# A nanobody against a UPF0033 domain protein, side chain by side chain

## The helix and the strand

Our starting design was a nanobody of 123 residues, modelled with its framework against a helix of the target and its CDR3 loop alongside a strand. The target was a UPF0033 domain-containing protein from Alphaproteobacteria.

The target: MQQIDVTGLKAPLPILKIRRALSAMAHDDVLMVVADDPDLVMVLPAFCEQAGHRLIMARQNGPCFYFELARGGATQKNTPHAFLQHAS

The starting binder: EVQLVESGGGLVQAGGSLRLSCAASGFTGIPDRYGWYRQAPGKQRVVVASISSDGRTRYSNSVKGRFTISRDNAKNTVYLQMNSLKPEDTAVYYCAKIVWRRPDSGLELKFYWGQGTQVTVSS

Co-folded model of the target and the binder:
């Protein structure tokens, strides 16, 4: 399990660093992310859906958010994933 | 069983207004957070607006001053008032809800999505 710390960063930097970290990982490897930008809570699920990654877990402790993301797909492609669990 | 149902989309002329609604069922209690997302053809799904359980709102720069998110906790419904619409606002709009849960070992977040509603803004 790899970990990155994007606390203190504002959009768009957290998502760019997460994308870069995931692109360097093997399929099904897990990335742990520590963040303090509440906007990432809203952005990250859409990013994972679009990029084909899985948001395994999200937790909050005080001002910090902790995410576990599983690397999907062999490469990040520009293929839209229509919806998460309850979309058609 | 958690479901989100969007409504209020449609065809509107540039400069016009629409109000989207998202009714949540199967949810209990607060805290939670709602968001409106949109996805234009061939583009990524992006956050448009969000509202937390305490009423704090956030907006993307492209919609600030034109869109207003609000919530009615008694009806478990979130709204997006869209004013001064532009052709570039054309997209499928999705409602999302984030629910905080307290399992034995921490505060976990669960994400739920609606099916989307089409908004088309003509020139």
């Amino acid at each position: 399990m790899q970990q990155i710390d994007v606390t203190g960063l504002k959009a768009p930097l957290p998502i760019l660093k997460i994308r870069r970290a995931l692109s360097a990982m093997a399929h099904d490897d897990v990335l742990m992310v520590v963040a303090d930008d509440p906007d990432l809570v809203m952005v990250l699920p859409a990013f994972c859906e679009q990029a084909g990654h899985r948001l395994i877990m999200a937790r909050q402790n005080g001002p910090c958010f902790y995410f576990e993301l599983a690397r999907g797909g062999a490469t990040q492609k520009n293929t839209p994933h229509a919806f998460l669990q309850h979309a058609s | 069983e958690v479901q989100l149902v969007e409504s209020g989309g449609g065809l509107v002329q540039a400069g016009g207004s629409l109000r989207l609604s998202c009714a949540a069922s199967g949810f209990t209690g607060i805290p939670d957070r709602y968001g409106w997302y949109r996805q234009a053809p061939g583009k990524q799904r992006v956050v448009v607006a969000s509202i937390s359980s305490d009423g704090r709102t956030r907006y993307s720069n492209s919609v600030k001053g034109r869109f207003t998110i609000s919530r009615d906790n008694a009806k478990n419904t979130v709204y997006l008032q869209m004013n001064s619409l532009k052709p570039e606002d054309t997209a499928v709009y999705y409602c999302a809800k984030i629910v905080w849960r307290r399992p034995d070992s921490g505060l976990e977040l669960k994400f739920y999505w609606g099916q989307g509603t089409q908004v088309t803004v003509s020139s």

Every structure and outcome here came from computation, and none from experiment. Residues are numbered sequentially along each chain, without an antibody numbering scheme.

At the centre sat the target's M42, surrounded by the binder's R33, Y37, V47, S50 and I98, with Y37 also hydrogen bonding to its backbone. The binder's F111 and W113 covered target P45, and binder R58 formed a salt bridge with target D39. Along the strand, the binder's L107 and L109 paired backbone to backbone with target Q60 and A58, respectively.

## Around the target's V41 and M42

We began with F111->Y, which was predicted to bind better than the starting design. The phenylalanine had rested against the target's V41, P45, L55 and A58. Tyrosine kept all of these but A58 and added a hydrogen bond to the backbone of V41. Its hydroxyl presumably found a polar partner while the ring stayed on a hydrophobic patch. This change was carried forward.

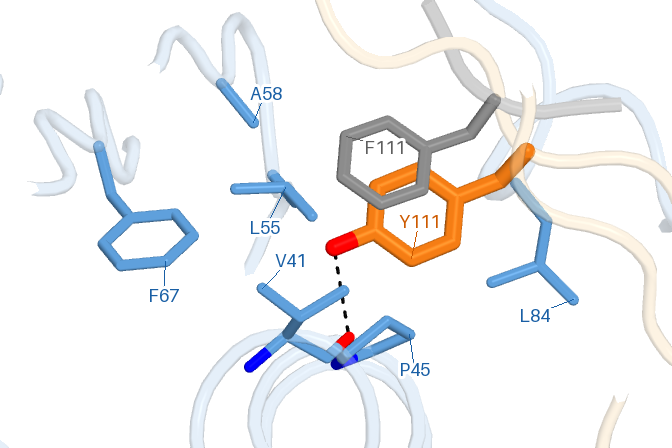
F111->Y beside target V41, P45, L55 and A58, with the old side chain gray, the new one orange and the target's residues blue. Here and below, any dashes link polar atoms that lie close in one sampled model; the text counts only contacts that most of the models share.

The next step, R33->L + L109->D, was likely a major setback. Binder R33 had touched target M42, and L109 had lain against target V41, A58 and R59, but the variant could not be placed reliably on the target. Putting a carboxylate on a largely hydrophobic surface was a plausible cause, although the two changes could not be separated. Both were dropped.

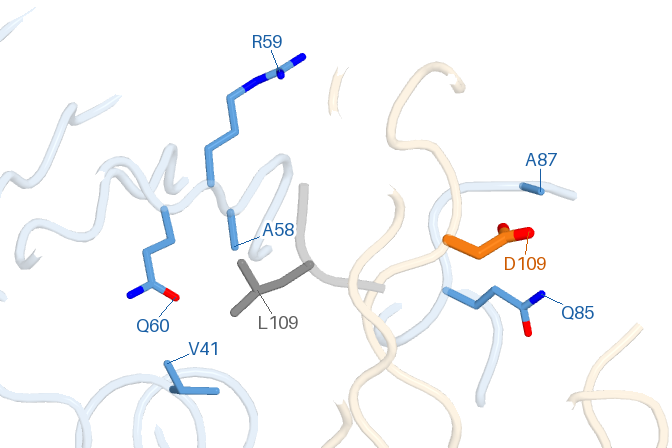
L109->D laid onto the earlier design's pose, near target V41, A58, R59 and Q60.

Y111->N, by the prediction, made the binder far less potent than the best design so far. Where the tyrosine had engaged target V41, P45 and L55, there was now no dependable binding arrangement at all. Asparagine can hydrogen bond too, but it probably lacked the reach and hydrophobic surface that both aromatic residues had offered. The tyrosine stayed.

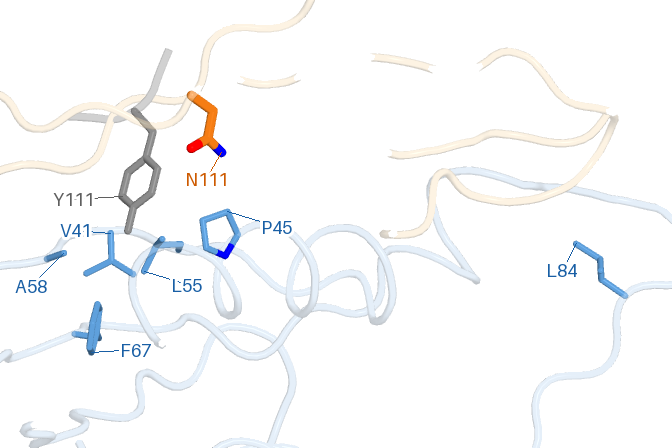
Y111->N among target V41, P45, L55 and A58.

With Y34->W, predicted affinity improved. The tyrosine, in CDR1, had only grazed target M42, and the tryptophan made no consistent contact with the target, so the contacts did not explain the gain. An effect within the nanobody itself was possible. W34 joined Y111 in the best design so far.

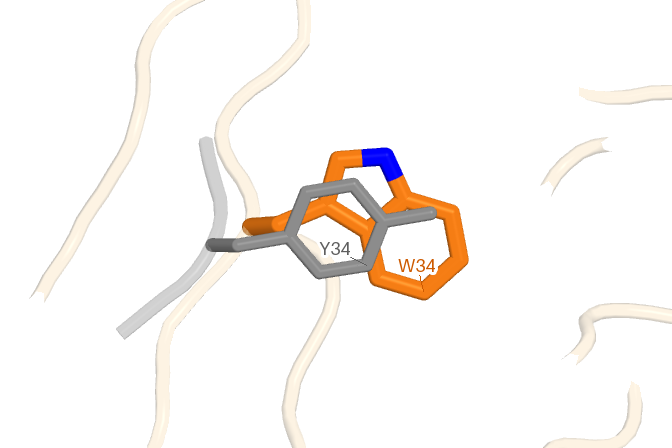
Y34->W, with no target residue close enough to be drawn.

## The hydrophobic patch by the strand and the rim around M42

L109->I was expected to leave binding about as it was. Isoleucine kept the contacts with target V41, A58 and R59 and the backbone bond to A58, and it also reached F65. Elsewhere, binder W100 gained target V41, while binder V47 lost target V43. This looked like an even trade between hydrophobic residues of the same size, and leucine remained.

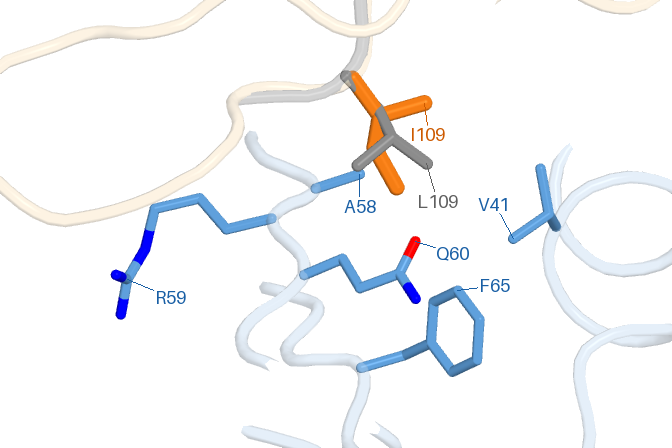
L109->I against target V41, A58, R59, Q60 and F65.

Against the best design so far, R33->M was computed to bind about equally well. Methionine leaned on target M42 as arginine had, suggesting that a long, flexible chain was enough there, even without a charge. Binder I98 lost touch with M42, while binder W113 picked up target L84. The change was not kept.

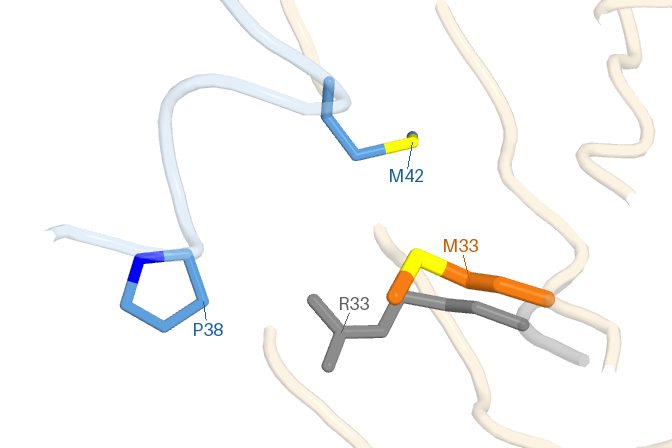
R33->M next to target P38 and M42.

R33->F was likely a large step backward. The ring touched target P38 and V41 as well as M42, and binder R58 gained a salt bridge with target D37. But the nanobody shifted, and its Y37 lost target A46. A rigid ring apparently could not settle where the flexible chains had, and the new contacts did not compensate. Arginine stayed.

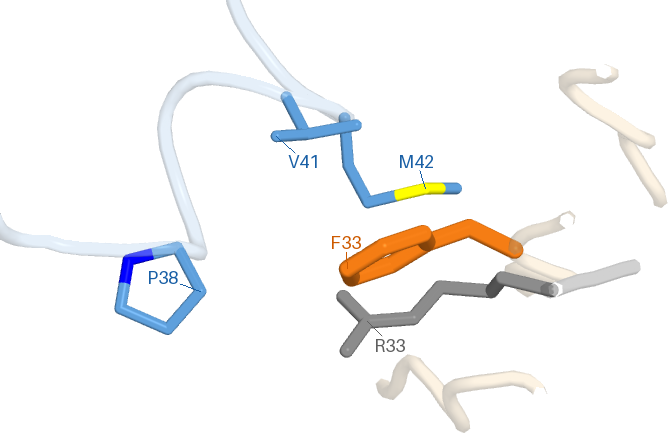
R33->F next to target P38, V41 and M42.

L109->F was modelled as making the binder much less potent. Phenylalanine retained the leucine's contacts and extended to target Q60, F65 and F67. Again the binder moved, bringing its R45 against target A46 and E49. The ring was probably too bulky for this patch in the original arrangement, and it was set aside.

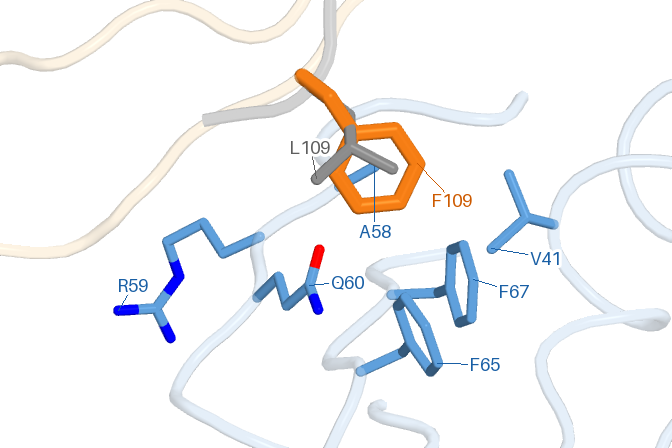
L109->F among target V41, A58, R59, Q60, F65 and F67.

## The polar contacts at the target's D39 and Q60

With R58->L + D104->L, predicted affinity was compromised. Binder L58 still touched target D39, but it could not form the arginine's salt bridge. Position 104 had no lasting contact with the target before or after. The lost charge pair was the more obvious explanation, though it was not tested alone, and neither change was kept.

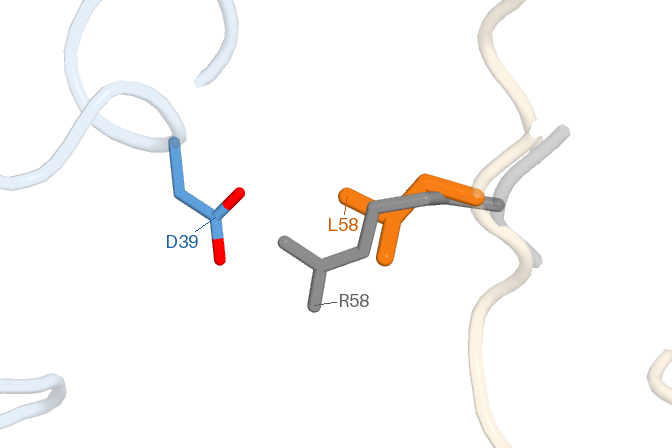
R58->L opposite target D39.

W100->Y was expected to weaken binding. Like the tryptophan, the tyrosine hydrogen bonded to target Q60, and both it and binder L109 now also rested against that residue. Those contacts offered no explanation for the decline. The larger indole ring may have helped support CDR3, and it was retained.

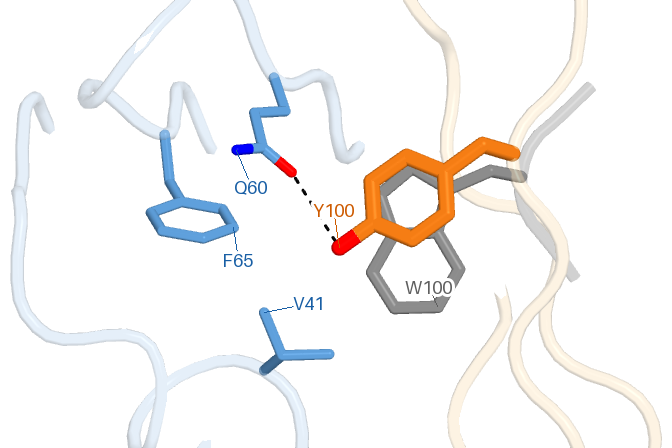
W100->Y near target V41, Q60 and F65.

S105->Y + L107->D was predicted to bind better than the best design so far. Neither serine nor tyrosine at 105 engaged the target steadily, and aspartate at 107 made the same backbone bond to target Q60 as leucine. The contacts therefore left the gain unexplained, and neither change could claim it alone. Both were carried forward alongside W34 and Y111.

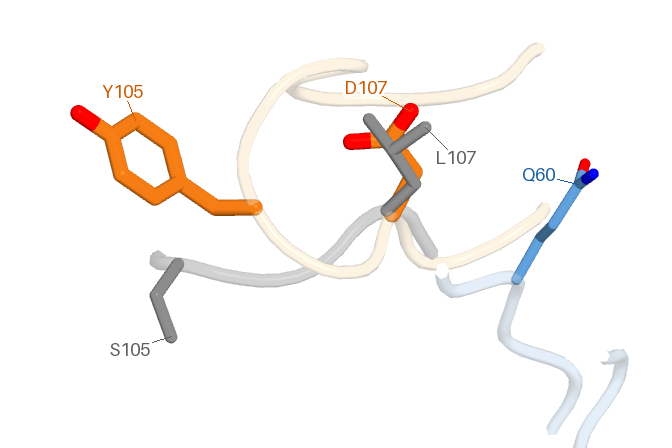
S105->Y + L107->D with target Q60.

## CDR1 at the helix and CDR3 along the strand

R33->M, tried on this updated design, was likely a wash. Here the arginine hydrogen bonded to the backbone of target P38 besides touching M42. Methionine kept only the M42 contact, and binder I98 again drew away from M42. The bond to P38 thus seemed dispensable, but with nothing gained, arginine remained.

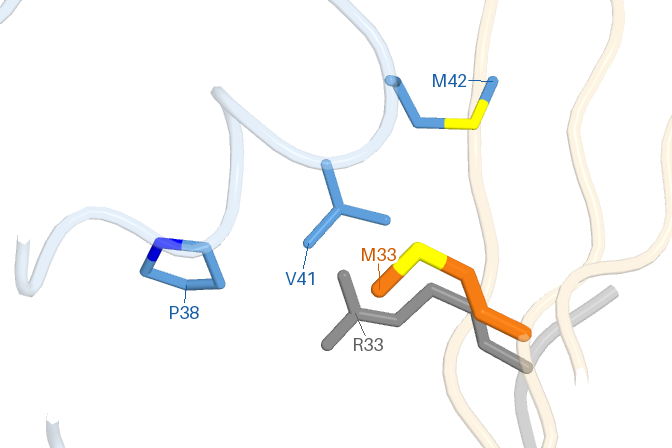
R33->M beside target P38, V41 and M42.

D107->L + L109->G, as modelled, left the binder far less potent. The backbone bonds to target Q60 and A58 survived, but glycine gave up the leucine's packing against V41, A58, R59 and Q60. The binder shifted: its W100 moved onto target A58 and R59 and lost the hydrogen bond to Q60, and its R33 lost the bond to P38. Since earlier designs had carried leucine at 107, the missing side chain at 109 was the likelier cause of so large a drop. The pair was discarded.

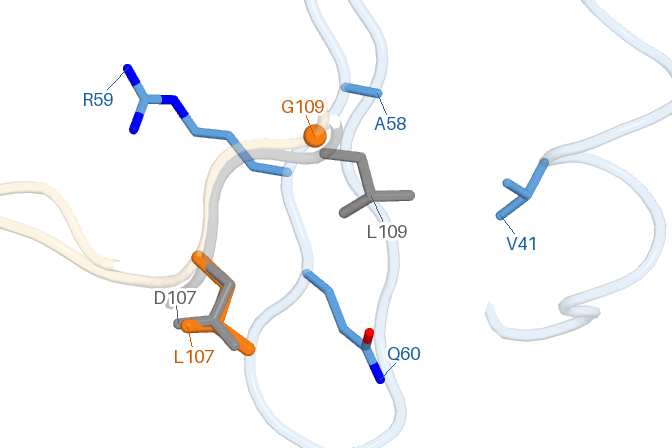
D107->L + L109->G along target V41, A58, R59 and Q60.

For R33->M + D107->E, predicted affinity was essentially unaltered. Methionine once more kept target M42 without the bond to P38, and binder I98 lost its M42 contact. Glutamate preserved the backbone pairing with target Q60. Each replacement seemed able to do its predecessor's main job, and neither was adopted.

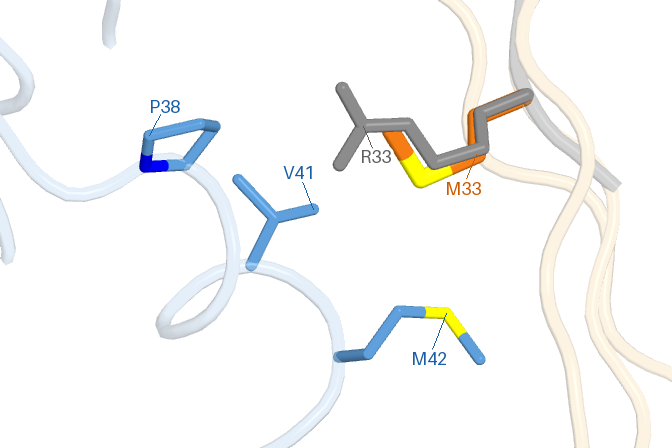
R33->M with target P38, V41 and M42.

L109->F, now in the presence of Y105 and D107, was expected to weaken binding. The ring again added target F65 and F67 to the leucine's contacts. This time the binder held its position and the penalty was smaller, but in both settings the broader contact plausibly came with crowding. Leucine stayed.

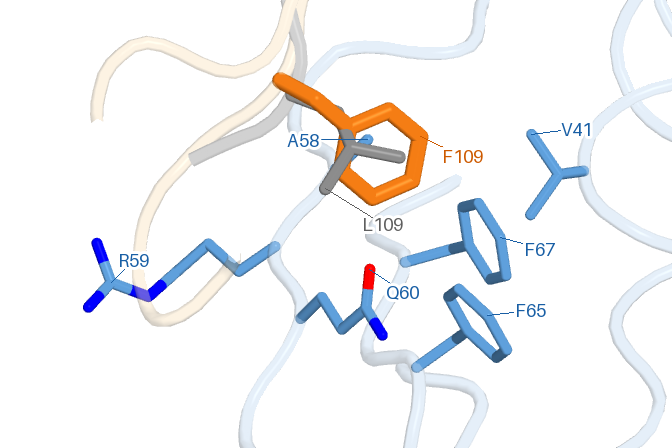
L109->F facing target V41, A58, R59, Q60, F65 and F67.

D107->E alone was computed to bind about as well as the best design so far. Both acids met target Q60 through the backbone, so the extra methylene presumably mattered little. Aspartate was retained.

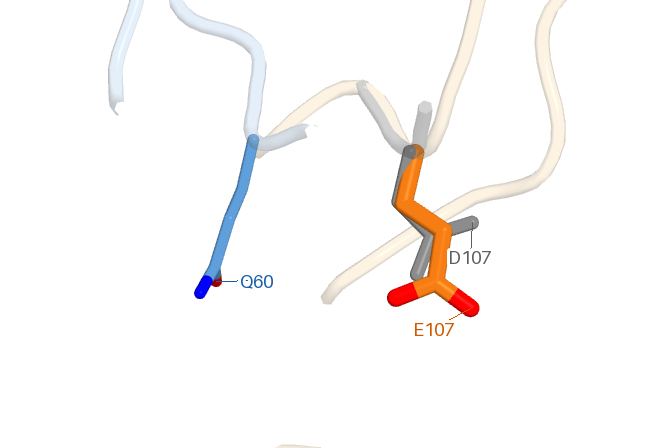
D107->E beside target Q60.

E108->F + L109->Y was likely a severe setback. Binder E108 had lain against target R59, with L109 on the patch beside it, and the variant gave no trustworthy model of the complex. A tyrosine too large for position 109 would fit what phenylalanine had shown, though removing the acid near R59 could also have contributed. Neither change went forward.

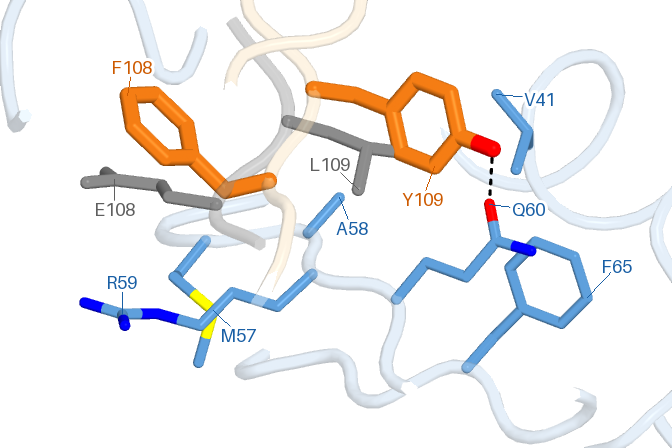
E108->F + L109->Y near target V41, A58, R59, Q60 and F65.

E108->D + L109->I was predicted to make the binder less potent. Aspartate stayed against target R59 and even gained a salt bridge with it, while isoleucine exchanged target Q60 for F65. However, the binder shifted, its W100 meeting target V41 and its R33 losing the bond to P38. Isoleucine alone had been neutral in an earlier design, which cast suspicion on the shorter acid or on the combination. Both were left behind.

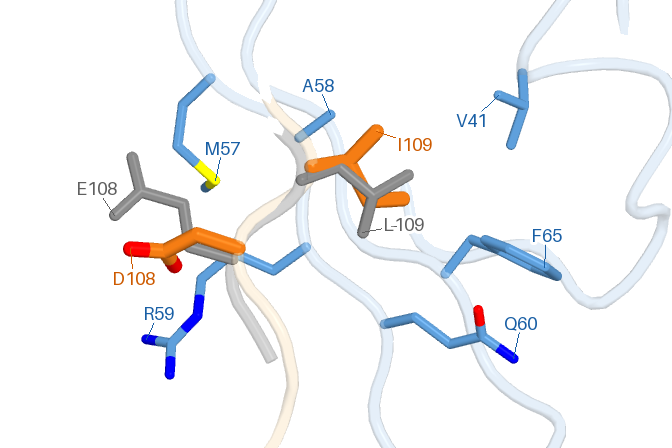
E108->D + L109->I along target V41, A58, R59, Q60 and F65.

## The cradle for the target's M42

With G35->Y, predicted affinity was badly compromised. Glycine had only brushed target M42, whereas tyrosine pressed against it. The binder moved, bringing its W113 onto M42, while its R33 lost both P38 and M42 and its Y37 lost the hydrogen bond to the M42 backbone. Glycine had probably been providing the room that the methionine needed, and it stayed.

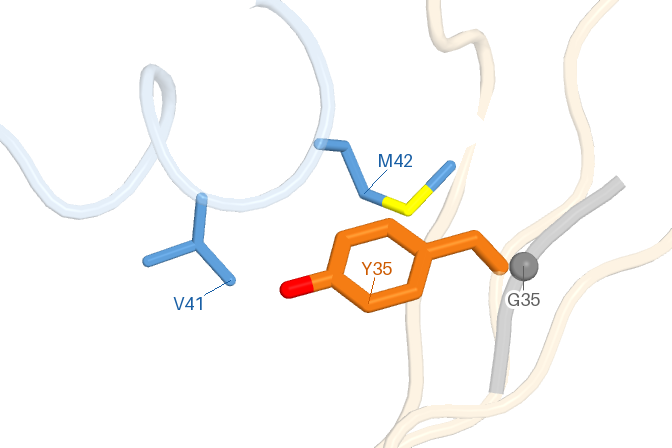
G35->Y beside target V41 and M42.

## The interface as a whole

The best design overall carried Y34->W + S105->Y + L107->D + F111->Y. It was predicted to bind far better than the start, and its interface was modelled with confidence.

Its sequence: EVQLVESGGGLVQAGGSLRLSCAASGFTGIPDRWGWYRQAPGKQRVVVASISSDGRTRYSNSVKGRFTISRDNAKNTVYLQMNSLKPEDTAVYYCAKIVWRRPDYGDELKYYWGQGTQVTVSS

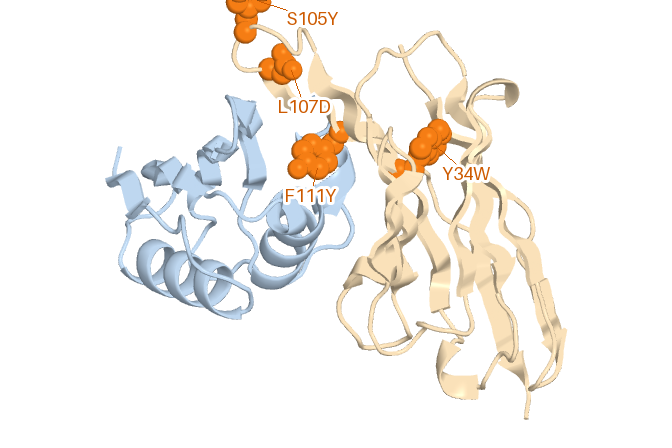
The whole final complex, with the target pale blue, the binder pale orange and the side chains that differ from the start as orange spheres.

So what did this target want from a binder? At the helix, the predictions favored an open cradle for target M42, lined by the binder's Y37, V47, S50 and I98, with glycine at 35 and a flexible arginine or methionine at 33. They favored an aromatic ring at binder position 111, preferably a tyrosine able to bond to the backbone of target V41, and probably an arginine at 58 to pair with target D39.

Along the strand, they favored backbone pairing from binder positions 107 and 109, with either acid at 107 and a medium hydrophobic side chain, leucine or isoleucine, at 109. Tryptophan was preferred to tyrosine at 100 and at 34, and no variant that replaced E108 did as well. The benefits of W34 and of the Y105 and D107 pair had no evident source in the contacts.

The predictions argued against rings at binder positions 33, 35 and 109, against a small polar residue at 111 and, on the evidence of paired changes, against glycine or aspartate at 109. Above all, they favored side chains that fitted the available space and left the binder seated on both helix and strand.